# Mutations in a minibinder against ZapA

The target is cell division protein ZapA from Nitrososphaerota.

Target sequence: MITKQITVNGNTYKVILTDQVISYVNSLKRLYENTSYEDPETFEQVSSEIAATVGEIATAIDPPADEGDLDGIIQEIIRSVDSRAAEMEQQLSKSRSSR

Starting binder sequence: SRPPPETLREAFAEFHRQFLGIIEDIPVSPEDARSIFLLLLVAAAEAFKRFEDMDAAGEPVTLEVIDEAVAYIRREKAELVRQAQEAAEEARRQ

Computed backbone of the complex, before any changes:
Amino acid sequence: MITKQITVNGNTYKVILTDQVISYVNSLKRLYENTSYEDPETFEQVSSEIAATVGEIATAIDPPADEGDLDGIIQEIIRSVDSRAAEMEQQLSKSRSSR
Amino acid sequence: SRPPPETLREAFAEFHRQFLGIIEDIPVSPEDARSIFLLLLVAAAEAFKRFEDMDAAGEPVTLEVIDEAVAYIRREKAELVRQAQEAAEEARRQ
């Protein structure tokens, strides 16, 4: 269980990066990777799915985000998950390079 | 000048067109560009949600509202790019 402390606009939030939160962040990445952004109707639909997924992640923010802070908190959560994924990939590469 | 949007769908299309211009070039490494692009998509989704809320409340989504949302995302891109470039320079010095 990993806890992240995030400060946005002078407000401090605690986010617990559960497996469920990490799974929602990975869902965001899949939406981004598997979607055409050139078609405005597809972009609108994907944006709705992104907003719903962000809403699920927001339930993990304590205290609940003030209006206007959510965007910055989500950005820091995504950065945290990306950093962990990069660290895990690095470690797997080292493990595969056995003597 | 640009015609004001008459429907929510026209507002989405105008915002989408400008957003494509923002993401056209992200001058950092491919891995950093991917991360930055995901964060910009989240910001765009929040803008769409705000436009939907305004429309449901009977408040028009004007060109000014759209342009302000685009300007915010442009500033966010510039800051994320600056951070990524600074981190890359710091890594090179070490």

All structures and outcomes here are computed predictions, and none has been confirmed by experiment.

1. In the starting binder, Phe12 on helix 1 rests against the target's Glu44. If F12V is made, does predicted binding suffer? Prediction: No, it holds steady. Valine touches target Phe43 and Glu44, so the ring seems dispensable. The starting design remains the current lead.

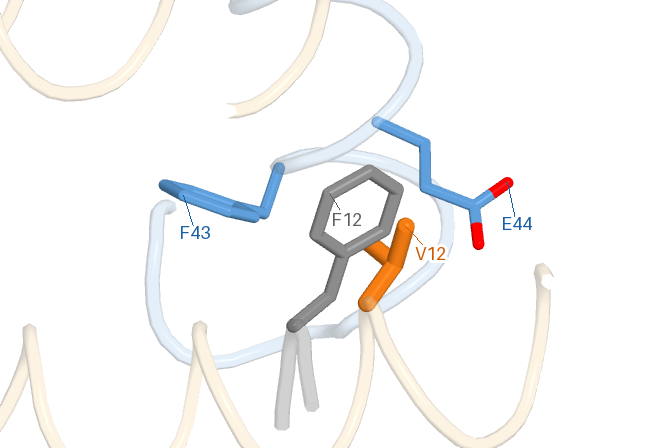
F12V beside target Phe43 and Glu44, with the old side chain gray, the new one orange and target residues blue. Here and below, any dashes link polar atoms that lie close in one sampled model; only those that persist from model to model count as bonds in the text.

2. Binder His16 hydrogen-bonds to the backbone of target Tyr37 and touches Glu38, Pro40 and Phe43. Is H16Y worth synthesizing for tighter binding? Prediction: No, it is expected to bind worse. Tyrosine cannot be placed reliably, so the cause is uncertain, though it may be unable to reproduce histidine's hydrogen bond.

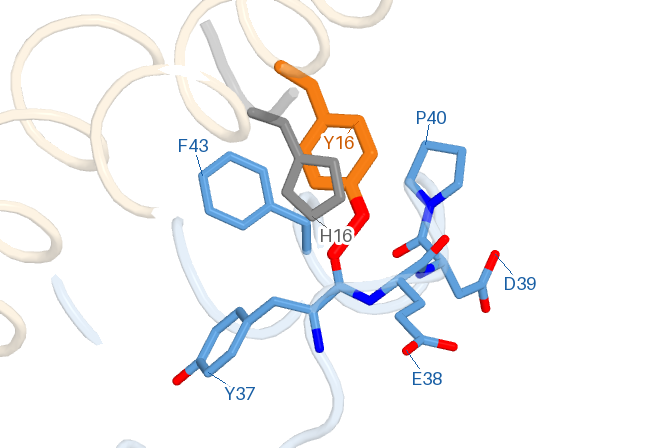
H16Y with target Tyr37, Glu38, Pro40 and Phe43.

3. On binder helix 2, Phe37 lies against target Tyr32 and Tyr37. Does F37D enhance modelled binding? Prediction: Yes, it is enhanced. Aspartate keeps contact with Tyr32 and adds a hydrogen bond to it, which probably outweighs the lost aromatic packing. This mutant becomes the current lead.

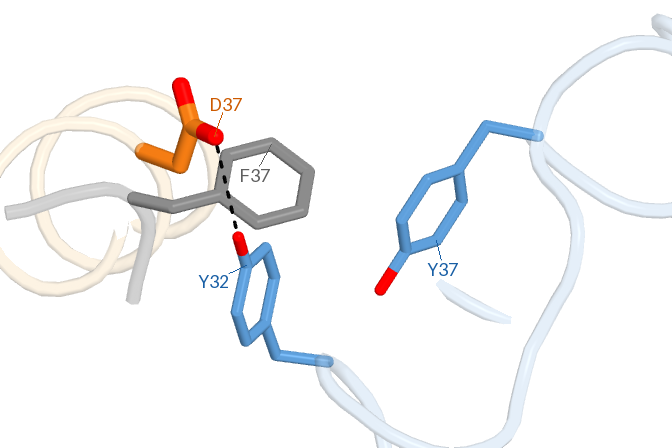
F37D with target Tyr32 and Tyr37.

4. Binder Glu46 grazes target Val54, Leu70 and Asp71, while binder Phe48 meets target Phe43, Glu44 and Ser47. Is E46D+F48W expected to raise or lower binding relative to the current lead? Prediction: Lower it, most likely. Asp46 makes no lasting contact, and Trp48 loses Phe43. The larger ring may fit poorly, but neither mutation can be blamed alone.

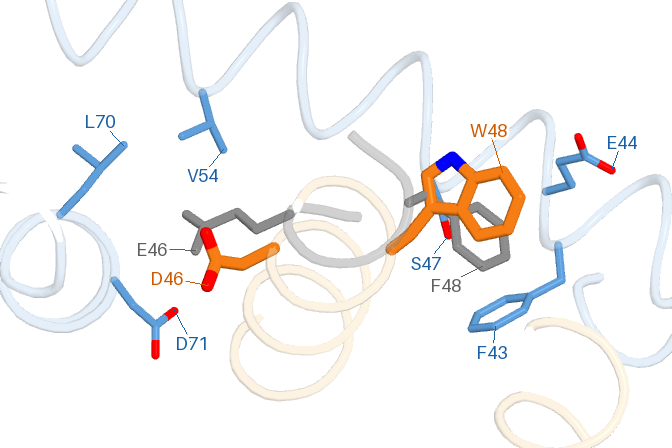
E46D+F48W with target Phe43, Glu44, Ser47, Val54, Leu70 and Asp71.

5. Binder Asp37 hydrogen-bonds to target Tyr32, and binder Ala45 sits against target Ser47, Ile50 and Ala51. Does predicted binding suffer with D37L+A45H? Prediction: Yes, severely. Leu37 touches target Tyr37 and cannot form the hydrogen bond, while His45 trades Ile50 for target Ser48. The salt bridge from binder Arg9 to target Glu44 also goes. Both lost bonds and crowding may contribute.

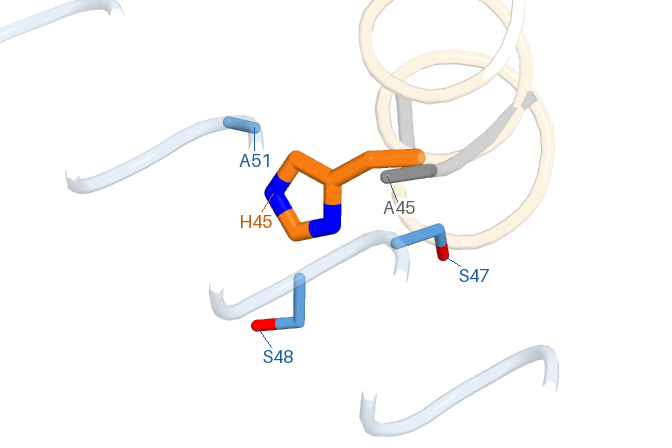
A45H with target Ser47, Ser48 and Ala51, the old binder overlaid on the new pose.

6. A45M alone replaces the binder's methyl group next to target Ser47, Ile50 and Ala51. Is this mutant worth making for tighter binding? Prediction: No, it is expected to bind far worse. Methionine touches target Ser47 and Ser48, and the binder shifts, gaining salt bridges elsewhere but losing packing along helix 2. Position 45 apparently has room for only a small side chain.

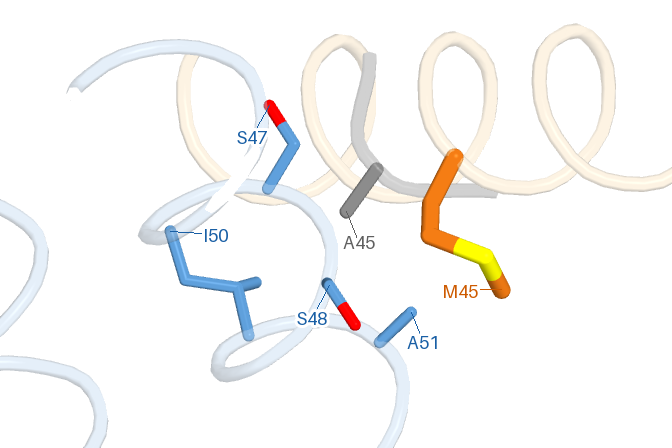
A45M with target Ser47, Ser48, Ile50 and Ala51.

7. Tyr72 on binder helix 3 hydrogen-bonds to target Asp71. Is computed binding enhanced by Y72K? Prediction: No, it is essentially unaltered. Lysine forms a salt bridge with the same aspartate, exchanging one polar contact for another with no evident benefit.

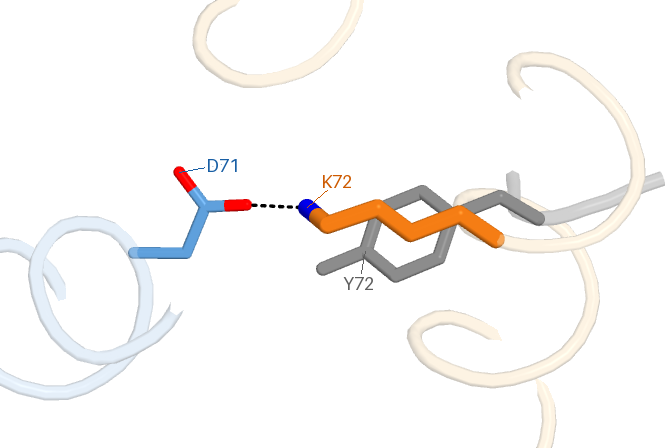
Y72K with target Asp71.

8. Y72V removes the binder hydroxyl that bonds to target Asp71. Is it expected to raise or lower binding? Prediction: Neither, most likely. Valine has no persistent contact with the target, which suggests that the bond from position 72 contributes little.

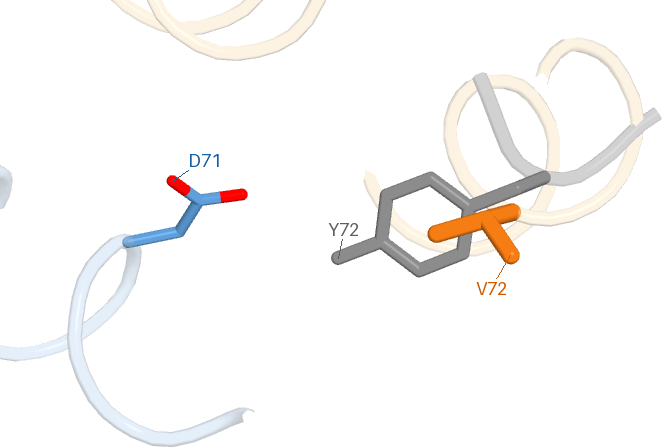
Y72V with target Asp71.

9. Binder Leu38, on helix 2, nestles against target Leu28, Tyr32 and Ile78. If L38I is made, does modelled binding suffer? Prediction: No, it holds steady. Isoleucine meets target Lys29 and Tyr32, while binder Val42 picks up Leu28. The hydrophobic packing seems able to rearrange at little cost.

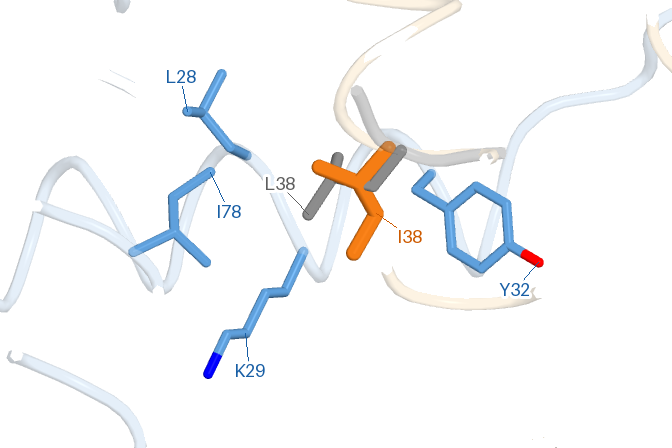
L38I with target Leu28, Lys29, Tyr32 and Ile78.

10. Binder Leu20, on helix 1, leans on target Tyr37. Is L20V worth synthesizing for tighter binding? Prediction: Probably not, as computed binding looks unchanged. The shorter valine only brushes Tyr37, but binder Phe19 gains contact with that ring and may compensate.

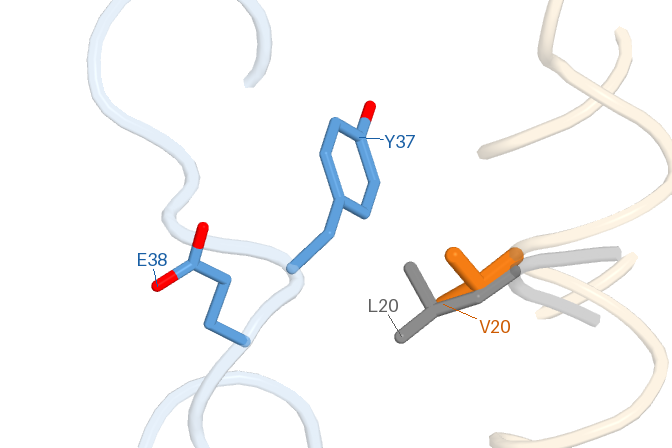
L20V with target Tyr37 and Glu38.

11. Binder Leu41, on helix 2, sits among target Tyr32, Tyr37, Phe43 and Ile50. Does L41F enhance predicted binding? Prediction: No, it is diminished. Phenylalanine keeps those neighbours and adds target Val46, so the contacts do not explain the loss. A broad, rigid ring may fit awkwardly here.

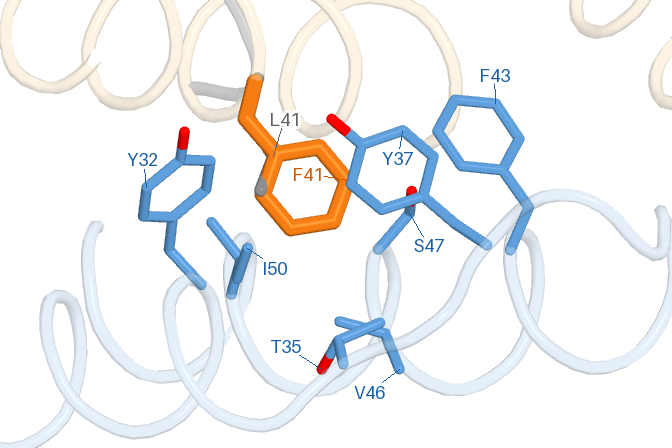
L41F with target Tyr32, Tyr37, Phe43, Val46 and Ile50.

12. The current lead still has Phe12 against target Glu44. Is F12I expected to raise or lower binding? Prediction: Neither, it likely stays level. Isoleucine keeps the Glu44 contact, while target Phe43 gains binder Ala44 and loses binder Leu41 and Phe48. Again, an aliphatic side chain seems sufficient at position 12.

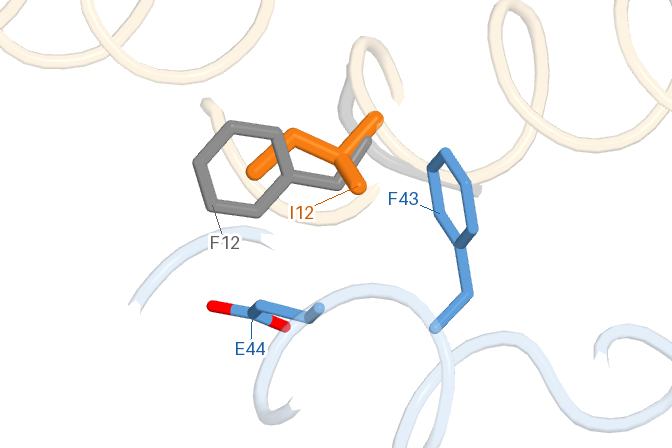
F12I with target Phe43 and Glu44.

13. Binder Phe12 touches target Glu44, and binder Glu46 scarcely reaches target Val54, Leu70 and Asp71. Does predicted binding suffer with F12V+E46R? Prediction: No, it improves greatly. Arg46 forms a salt bridge with Asp71, lies against Leu70 and hydrogen-bonds to the backbone of target Glu67. Val12 meets target Phe43 and Glu44. Since F12V alone is neutral in mutant 1, the gain probably comes from placing a long, positive side chain beside this acidic patch. Both mutations enter the current lead.

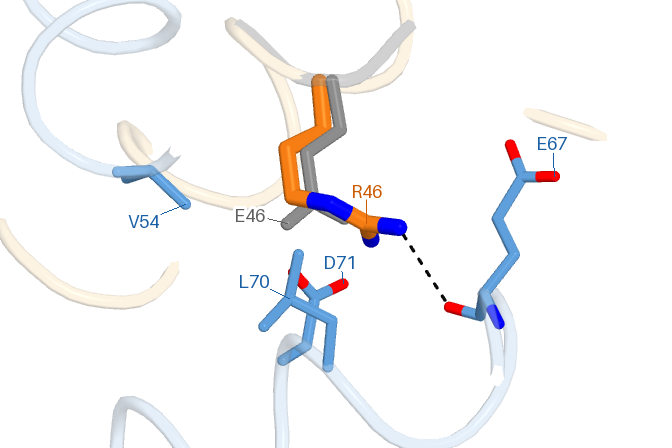
E46R with target Val54, Glu67, Leu70 and Asp71.

14. Glu76 on binder helix 3 has no stable target contact in the current lead. Is E76W worth making for tighter binding? Prediction: Yes, it is expected to bind better. Tryptophan lies against target Asp71 and Gly72, and binder Lys49 gains contact with target Ala51. The ring plausibly covers the surface left open by glycine, and removing a negative charge may also help. E76W is carried forward.

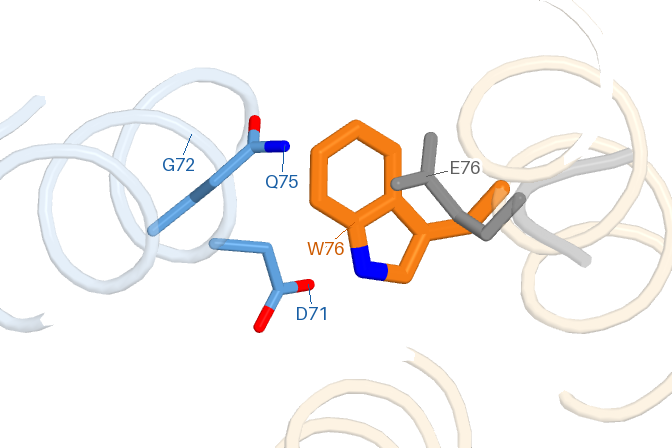
E76W with target Asp71, Gly72 and Gln75.

15. Binder Trp76 now covers target Asp71 and Gly72. Is modelled binding enhanced by W76I? Prediction: No, it is diminished. Isoleucine only skims Asp71, and binder Lys49 loses target Ala51. Hydrophobicity alone appears insufficient without tryptophan's reach and flat face.

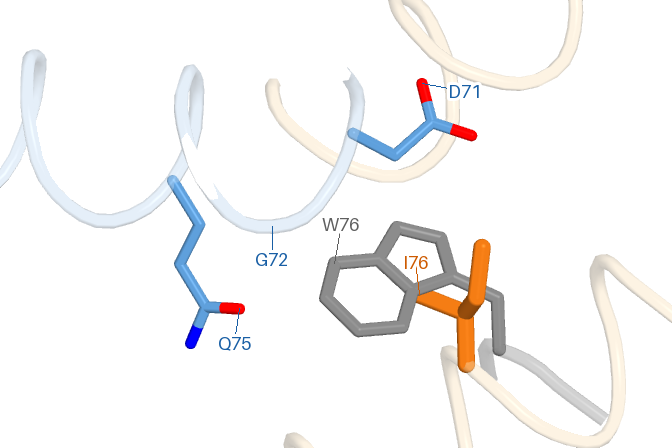
W76I with target Asp71, Gly72 and Gln75.

16. Binder Leu41 touches target Tyr32, Tyr37 and Ile50, while Val65 on binder helix 3 has no regular target partner. Is L41R+V65Q expected to raise or lower binding? Prediction: Neither, most likely. Arg41 keeps both tyrosines but loses Ile50, Gln65 finds no partner, and binder Asp37 loses its hydrogen bond. Arginine's flexible stem may stand in for leucine, and new packing by binder Leu20 and Val42 may offset the losses.

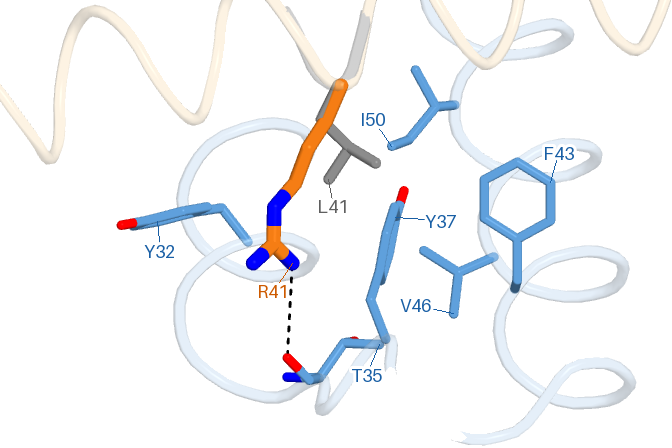
L41R with target Tyr32, Tyr37, Phe43 and Ile50.

17. In the current lead, Phe48 rests on target Glu44, Ser47 and Ser48. If F48V is made, does computed binding suffer? Prediction: No, it holds steady. Valine contacts target Phe43 and Ser47, so a smaller hydrophobic group seems adequate, even with binder Glu52 now near the like-charged Glu44.

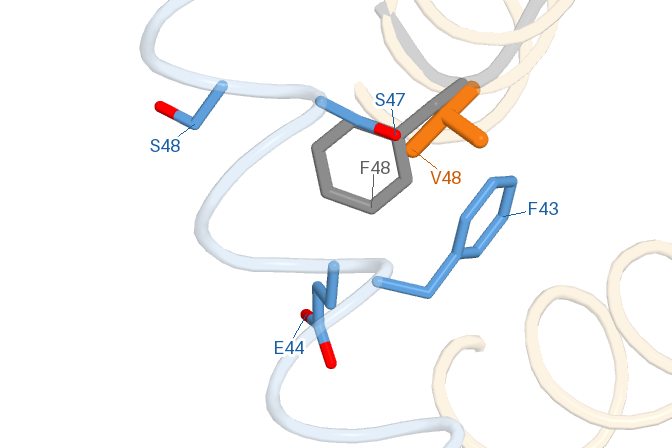
F48V with target Phe43, Glu44, Ser47 and Ser48.

18. Binder Phe15, on helix 1, meets target Phe43. Is F15L worth synthesizing for tighter binding? Prediction: Probably not, as modelled binding looks unchanged. Leucine retains the contact, suggesting that it does not require an aromatic ring.

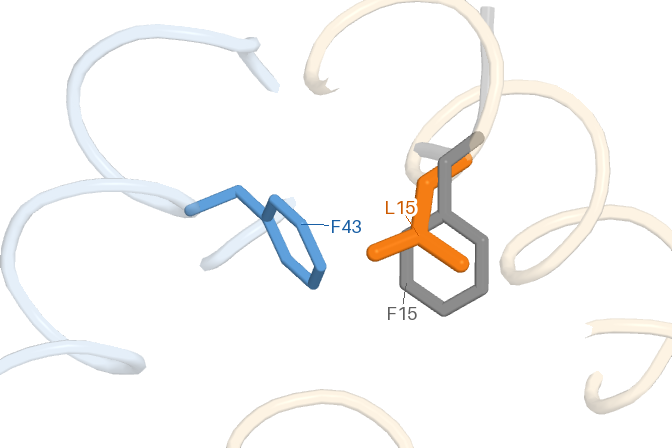
F15L with target Phe43.

The best design overall is mutant 14, which carries F12V+F37D+E46R+E76W and is predicted to bind far better than the start.

Final binder sequence: SRPPPETLREAVAEFHRQFLGIIEDIPVSPEDARSIDLLLLVAAARAFKRFEDMDAAGEPVTLEVIDEAVAYIRRWKAELVRQAQEAAEEARRQ

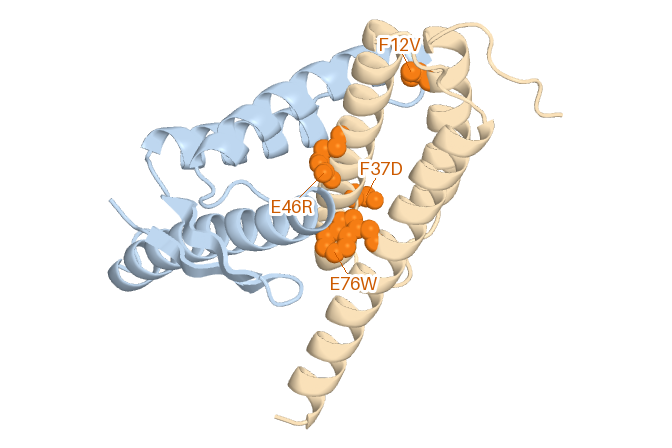
The final complex, with the target pale blue, the binder pale orange and side chains that differ from the start as orange spheres.

The predictions favor a binder that engages the target surface from Glu67 to Gly72 with arginine at binder position 46 and a broad aromatic ring at 76. They also favor aspartate at 37, facing target Tyr32, histidine at 16, bonding to the backbone of target Tyr37, and a small alanine at 45, close against target Ser47 and Ile50. Leucine at 41 suits the target's tyrosine pair, while binder positions 12, 15, 20, 38, 48 and 72 tolerate smaller or similarly sized aliphatic side chains.

Above all, the predictions disfavor bulk at binder position 45. They also argue against tyrosine at 16, phenylalanine at 41, isoleucine in place of Trp76, and acidic side chains at 46 and 76, near the target's Asp71.